# Tuning a minibinder against a zinc-finger domain-containing protein

The target is a zinc-finger domain-containing protein from Pseudomonadota, and the sequence used here may be one domain of it. Its binding site combines a helical face, where hydrophobic side chains are bordered by charged ones, with neighbouring strands and loops.

Target sequence: MTPTATLEHPSFDDLLHYWFGDADEAATDAIDAHLFGCDACGAQVDRIAALARGVRDAFAAGLLGVVVSPRFVDRLAERGLRVREYRVPLNGSVNCTVAGEDDVLVGRLQVPLQGVQRLDAATDVTLGGDTEWLRDIPFDAASGEVVFMSRLAEVRRMPAHEMRVRLLSVEGQGLREIGHFTFRHTPPAAPR

Starting binder, 63 residues: GLTREELEEFMAVAVKVFLKFYGTPDEPINFFATIIDGKNIYNVSMRSENGVRKFKLKKRLKN

This is the structural model for those sequences.
Amino acid sequence: MTPTATLEHPSFDDLLHYWFGDADEAATDAIDAHLFGCDACGAQVDRIAALARGVRDAFAAGLLGVVVSPRFVDRLAERGLRVREYRVPLNGSVNCTVAGEDDVLVGRLQVPLQGVQRLDAATDVTLGGDTEWLRDIPFDAASGEVVFMSRLAEVRRMPAHEMRVRLLSVEGQGLREIGHFTFRHTPPAAPR
Amino acid sequence: GLTREELEEFMAVAVKVFLKFYGTPDEPINFFATIIDGKNIYNVSMRSENGVRKFKLKKRLKN
């Protein structure tokens, strides 16, 4: 008994959900069966696994940045990460030492968020370069703060500099600056 | 150089890793990275909310 059918391969998204355990039982069973006979899809799953390891390594090395809800930071500490937090007042600055054994550096930007529908950020560094834009960042309007996680390894390698973050409320077709924040980064002390 | 598809797949995996290990499935997140490959600089971000992902890529050259 040999059924003849044109079998469609699972998409990248299908295999992504499958690998992370987010597919339902029917989809999981179908992909299990497909992978038994399909080397190409098996290779795709192997590639997803390799990417996942790379992401975890890159985050642990401080190479990835994230904008998150304030409660996300609590979960990092619960998982044993050493978190260094700086509370930056509205239109203010903080002195930020990147030396030490911290895993993650968190900036809590104090800003009124009532009535804000969509929020963008623009980052400038005094060492030069283009303005870096991040569109549609997450926030909790009731919290009164926006939480950025710094890429600590990259910052450690830079000479002393200032990083300036502008928060911009998207209003119709225009942008209104609702706050600006300055991080004064001091490089680490010479190795012992 | 890296393709848009390769960069988008990396970011999709990054979102899933973060939500699986540190977040909740429906939590909004905006992931971003600067990736340097030779003379190419790729500024990438991915916003995820309720399983919907939006990818942005800006490519420029290192001087």

The binder's first helix lies against target Phe20, Val55, Phe59 and Phe72. Its first strand makes backbone hydrogen bonds with target Gly65 and Val67, while its other strands reach target Glu132 and Asp136.

Every structure and binding outcome here comes from computation, with nothing measured. Each variant is built on the running best, initially the starting binder, and compared with it.

## 1. Glu9 to Ser

Changing Glu9 to Ser in the binder's first helix leaves predicted binding about the same. Glutamate rests against target Phe12 and forms a salt bridge with target Arg47, whereas serine keeps only the Phe12 contact. The bridge therefore seems to add little, and the running best is unchanged.

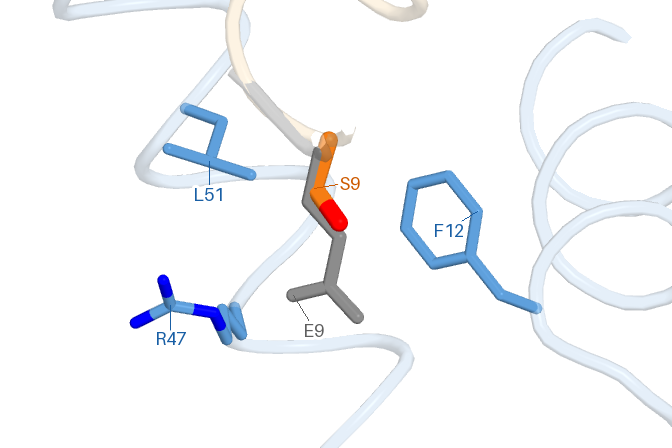
Glu9 to Ser, with the old side chain in gray, the new one in orange, and target Phe12, Arg47 and Leu51 in blue. These views use one predicted model apiece and draw its polar contacts as dashes; the description keeps to bonds found in a majority of the models.

## 2. Phe31 to Asp

Phe31 to Asp, in the first strand, is predicted to impair binding severely. Phenylalanine lies against target Leu64 and Val66. The variant cannot be placed reliably on the target, so its contacts are unknown. A likely cause is the cost of burying a charge against hydrophobic side chains. The mutation is dropped.

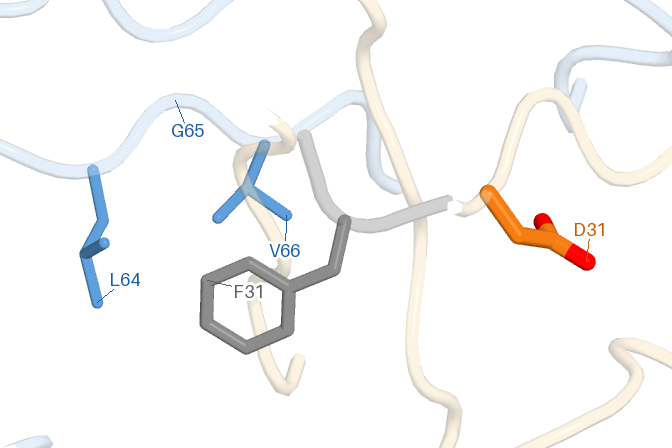
Phe31 to Asp, with the variant laid onto the earlier design's pose beside target Leu64, Gly65 and Val66.

## 3. Lys58 to Gly

With Lys58 changed to Gly in the third strand, the variant is about level by the score. Lysine only grazes target Asp130, and glycine makes no consistent contact, so there is apparently little to lose. Lys58 stays.

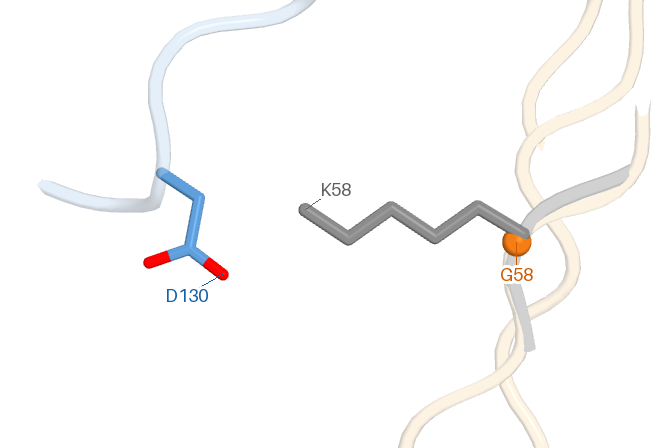
Lys58 to Gly, shown with target Asp130.

## 4. Lys16 to Met

Lys16 to Met, in the first helix, has little predicted effect on binding. Both side chains touch target Leu16 and Phe20, but methionine gives up the salt bridge to target Asp22 and reaches target His17. The added packing may offset the lost charge pair, or neither may matter much. Lysine is retained.

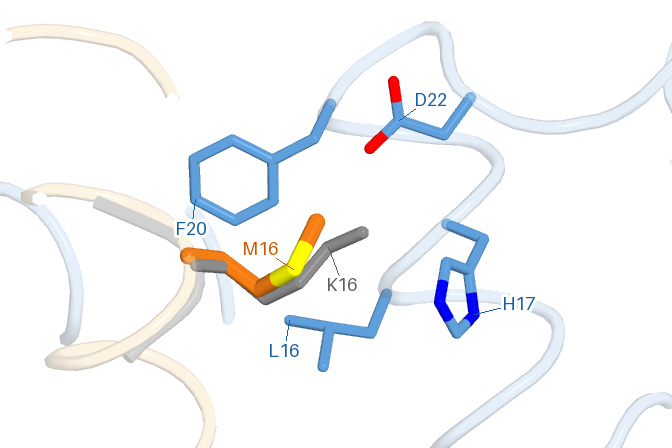
Lys16 to Met among target Leu16, His17, Phe20 and Asp22.

## 5. Phe18 to Tyr

Changing Phe18 to Tyr in the first helix gives a variant that is inferior by the score. Either ring contacts target Phe59, Val66 and Phe72, so the partners alone do not explain the decline. Tyrosine's hydroxyl may be poorly accommodated in this nonpolar pocket. The variant is set aside.

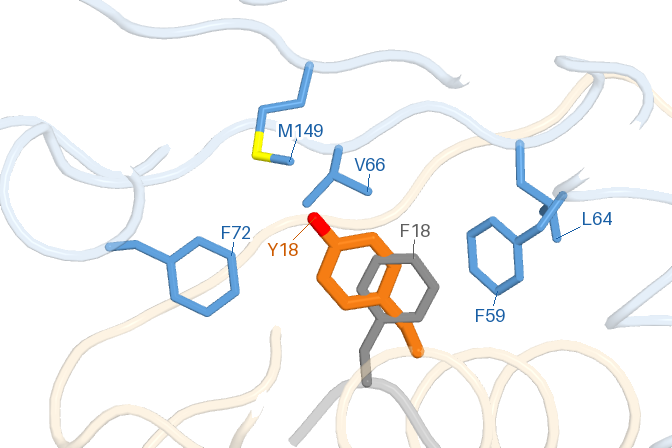
Phe18 to Tyr, with target Phe59, Leu64, Val66, Phe72 and Met149.

## 6. Lys16 to Gln and Phe18 to Ile

Together, Lys16 to Gln and Phe18 to Ile leave predicted binding essentially unchanged. Glutamine stays against target Leu16 and Phe20 and replaces the salt bridge to target Asp22 with a hydrogen bond. Isoleucine keeps target Phe59 and Phe72 but loses Val66. These helix mutations could each be neutral or could cancel out, and neither is kept.

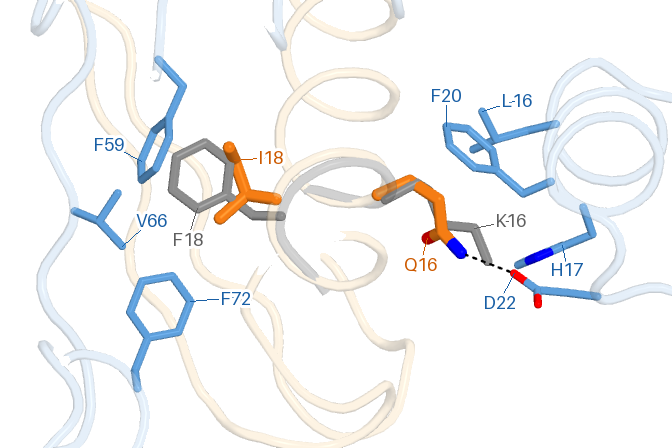
Lys16 to Gln and Phe18 to Ile, with target Leu16, Phe20, Asp22, Phe59, Val66 and Phe72.

## 7. Phe18 to Val

Phe18 to Val roughly ties with the running best by the score. Valine touches target Phe59 and Phe72 without reaching Val66. Elsewhere, binder Phe31 gains contact with target Phe59, and binder Phe32 with target Arg151. A ring seems dispensable at position 18, perhaps because neighbours compensate, but valine is not adopted.

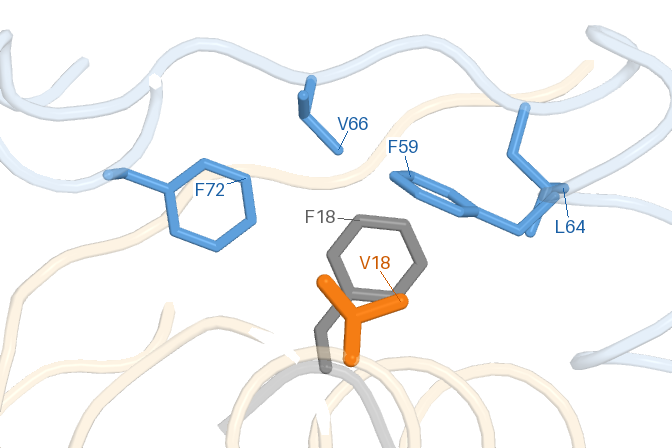
Phe18 to Val beside target Phe59, Leu64, Val66 and Phe72.

## 8. Val17 to Glu

Mutating Val17 to Glu in the first helix makes no clear difference to predicted binding. Glutamate preserves valine's contacts with target Phe20, Ala52, Val55 and Arg56, and adds a salt bridge to that arginine. The bridge may only repay the cost of partly burying a carboxylate. Val17 remains.

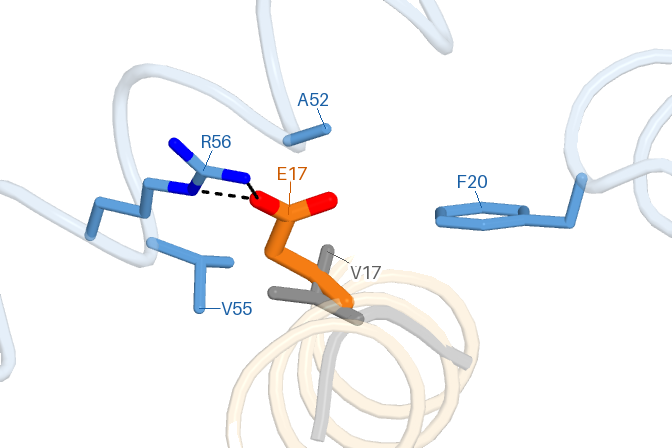
Val17 to Glu among target Phe20, Ala52, Val55 and Arg56.

## 9. Lys16 to Gln

On its own, Lys16 to Gln is about neutral by the score. Packing against target Leu16 and Phe20 persists, this time with no bond to target Asp22. As with methionine, the result suggests that the positive charge is optional here. The running best stands.

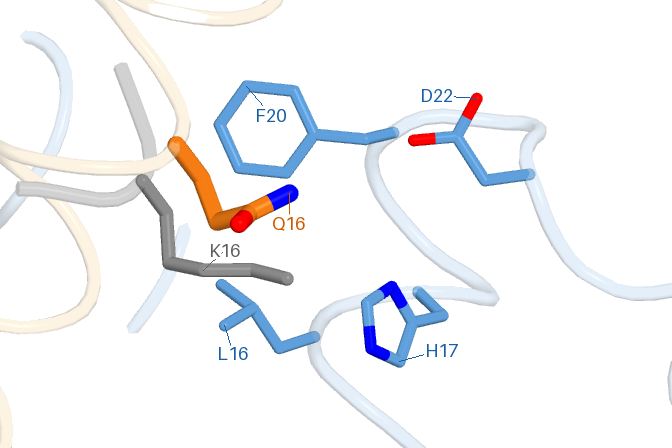
Lys16 to Gln near target Leu16, His17, Phe20 and Asp22.

## 10. Phe18 to Leu

Phe18 to Leu is predicted to improve binding. Leucine retains target Phe59 and Phe72 and loses Val66, while binder Asn30 gains contact with target Pro138. Isoleucine and valine touch the same two rings without a benefit, so contacts alone cannot explain the gain. Leucine branches farther from the backbone, which may suit both the helix and the pocket's shape. This variant becomes the running best.

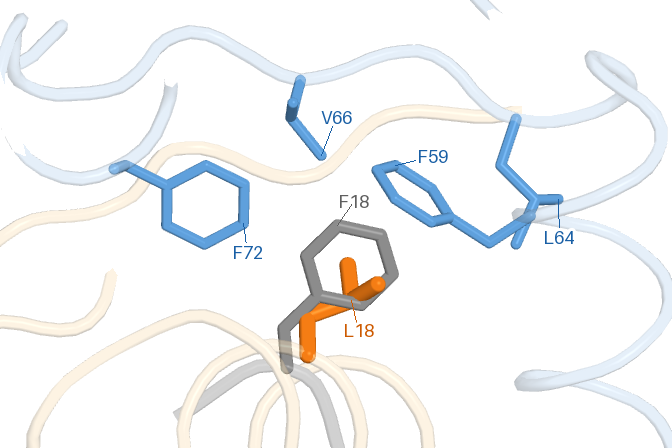
Phe18 to Leu, with target Phe59, Leu64, Val66 and Phe72.

## 11. Tyr22 to Phe and Ile29 to Met

Pairing Tyr22 to Phe in the first helix with Ile29 to Met in the first strand hardly changes predicted binding. Either ring at position 22 nestles among target Phe59, Phe72, Leu76, Arg79 and Leu81, suggesting that this packing does not need the hydroxyl. Methionine keeps isoleucine's contact with target Phe72 and adds Val67 and Ser69. Neither mutation is carried forward.

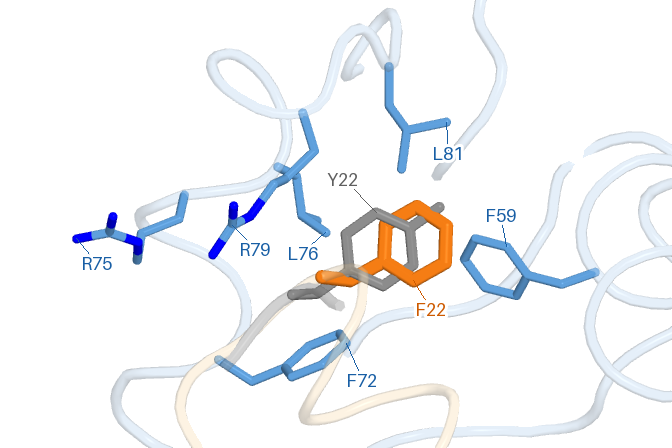
Tyr22 to Phe among target Phe59, Phe72, Arg75, Leu76, Arg79 and Leu81.

## 12. Asn30 to Leu

The variant with Asn30 changed to Leu, in the first strand, is superior by the score. Asparagine touches target Pro138 and hydrogen-bonds to the backbone of target Arg135. Leucine loses that bond but lies against target Val67, Leu134 and Pro138, and shows the backbone hydrogen bond to Val67 also seen in the starting binder. A nonpolar side chain probably matches this hydrophobic patch better than an amide does. Leu30 joins Leu18 in the running best.

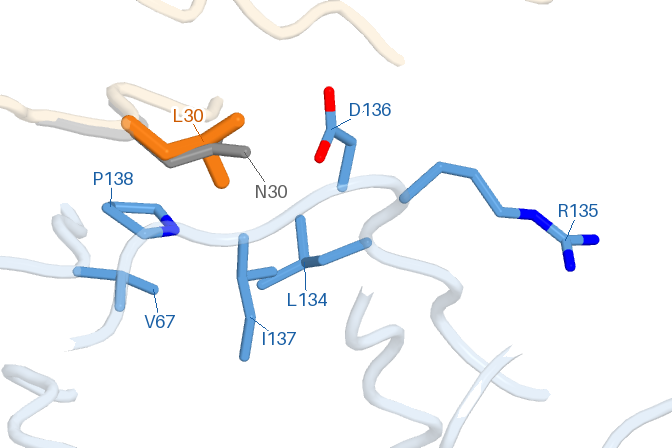
Asn30 to Leu beside target Val67 and the stretch from Leu134 to Pro138.

## 13. Phe31 to Val

Changing Phe31 to Val is predicted to improve binding. Valine keeps target Val66 and gives up Leu64. Nearby, binder Tyr22, Leu30 and Phe32 gain packing against target Arg75, Ile137 and Arg151, respectively, while binder Val13 loses target Ile48 and binder Ile29 loses target Val66.

Valine favors strand conformations and may let the interface settle differently while, unlike aspartate, keeping this position nonpolar. Val31 is carried forward.

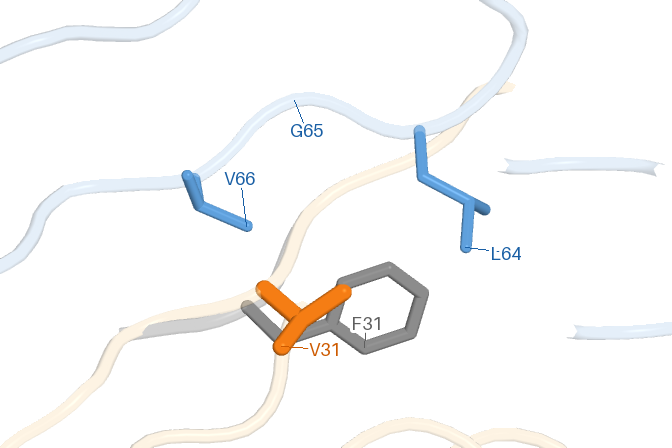
Phe31 to Val alongside target Leu64, Gly65 and Val66.

## 14. Thr34 to Glu and Lys56 to Trp

Thr34 to Glu in the first strand and Lys56 to Trp in the third give a variant that is superior by the score. Position 34 loses a hydrogen bond to target Arg151 and brings a negative charge near target Glu154, which looks unfavorable. At position 56, a lysine close to the like-charged target Arg118 gives way to a ring resting on target Arg135 and Asp136.

Relieved repulsion and new packing could outweigh a cost at position 34, but neither mutation is tested alone, so the gain belongs to the pair. Both enter the running best.

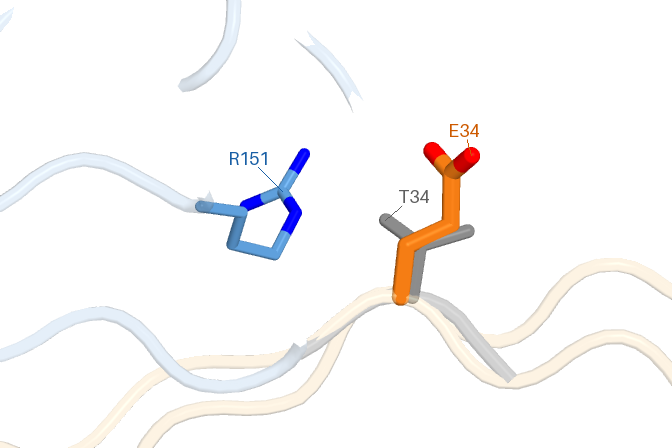
Thr34 to Glu, shown with target Arg151.

## 15. Lys16 to Ala and Phe32 to Leu

Combining Lys16 to Ala in the first helix with Phe32 to Leu in the first strand is predicted to impair binding. Alanine still touches target Leu16 and Phe20 but loses the polar links to target His17 and Asp22. Leucine keeps the backbone bond to target Gly65 and packing against Gly65 and Leu134, yet loses target Val66, Glu132, Phe148 and Arg151.

Losing the ring's broad coverage is a plausible cause, given the earlier tolerance at position 16. However, alanine is shorter than the other replacements tried there, so the effects cannot be separated. Both mutations are dropped.

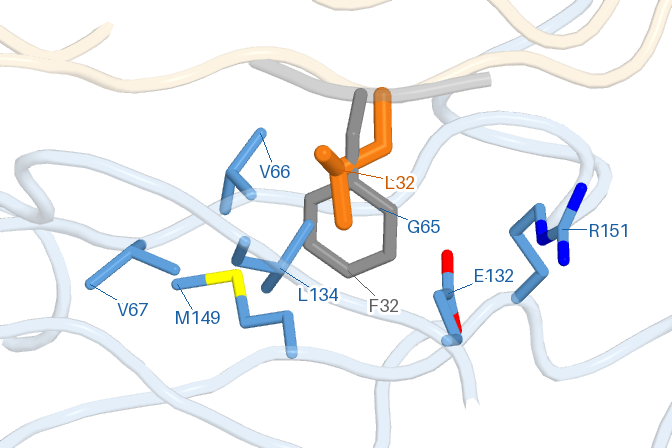
Phe32 to Leu, with target Gly65, Val66, Glu132, Leu134 and Arg151.

## 16. Ala12 to Glu

Ala12 to Glu, in the first helix, leaves the design about even by the score. Alanine only brushes target Phe12 and Leu16, while glutamate makes fuller contact with Phe12. This position seems peripheral enough to accept a charge without benefiting from it. Ala12 stays.

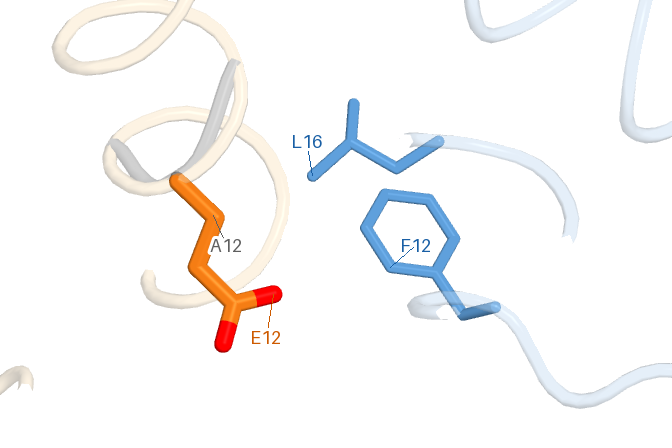
Ala12 to Glu near target Phe12 and Leu16.

## The final design and what the target wants

The overall best is variant 14, which carries Phe18 to Leu, Asn30 to Leu, Phe31 to Val, Thr34 to Glu and Lys56 to Trp. It is far superior to the starting binder by the score, and its interface is predicted with confidence.

Final binder: GLTREELEEFMAVAVKVLLKFYGTPDEPILVFAEIIDGKNIYNVSMRSENGVRKFWLKKRLKN

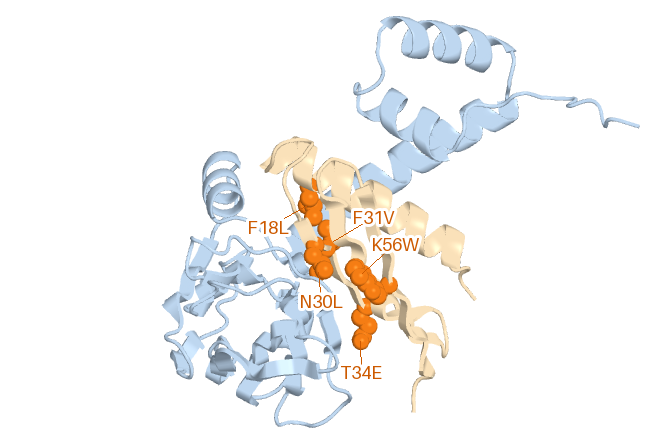
The whole final complex, with the target in pale blue, the binder in pale orange and the side chains that differ from the start as orange spheres.

Along the binder's helix, the predictions favor a largely hydrophobic face. Binder Phe10, Val13, Ala14 and Val17 cover the area around target Ala52 and Val55. Leucine is the best residue tried at position 18, sharing target Phe59 and Phe72 with an aromatic ring at position 22.

Along the first strand, they favor backbone pairing with target Gly65 and Val67, supported by leucine at 30, a compact nonpolar valine at 31 and probably a retained phenylalanine at 32. Binder Glu34 and Trp56 are supported only as a pair, while binder Arg47 and Lys54 supply modelled, though untested, salt bridges to target Asp136.

Adding or removing a charge at binder position 9, 12, 16, 17 or 58 alone changes little. The predictions instead favor well-fitted nonpolar side chains at the centre of the interface, and argue against aspartate at 31, tyrosine at 18, and trimming positions 16 and 32 together.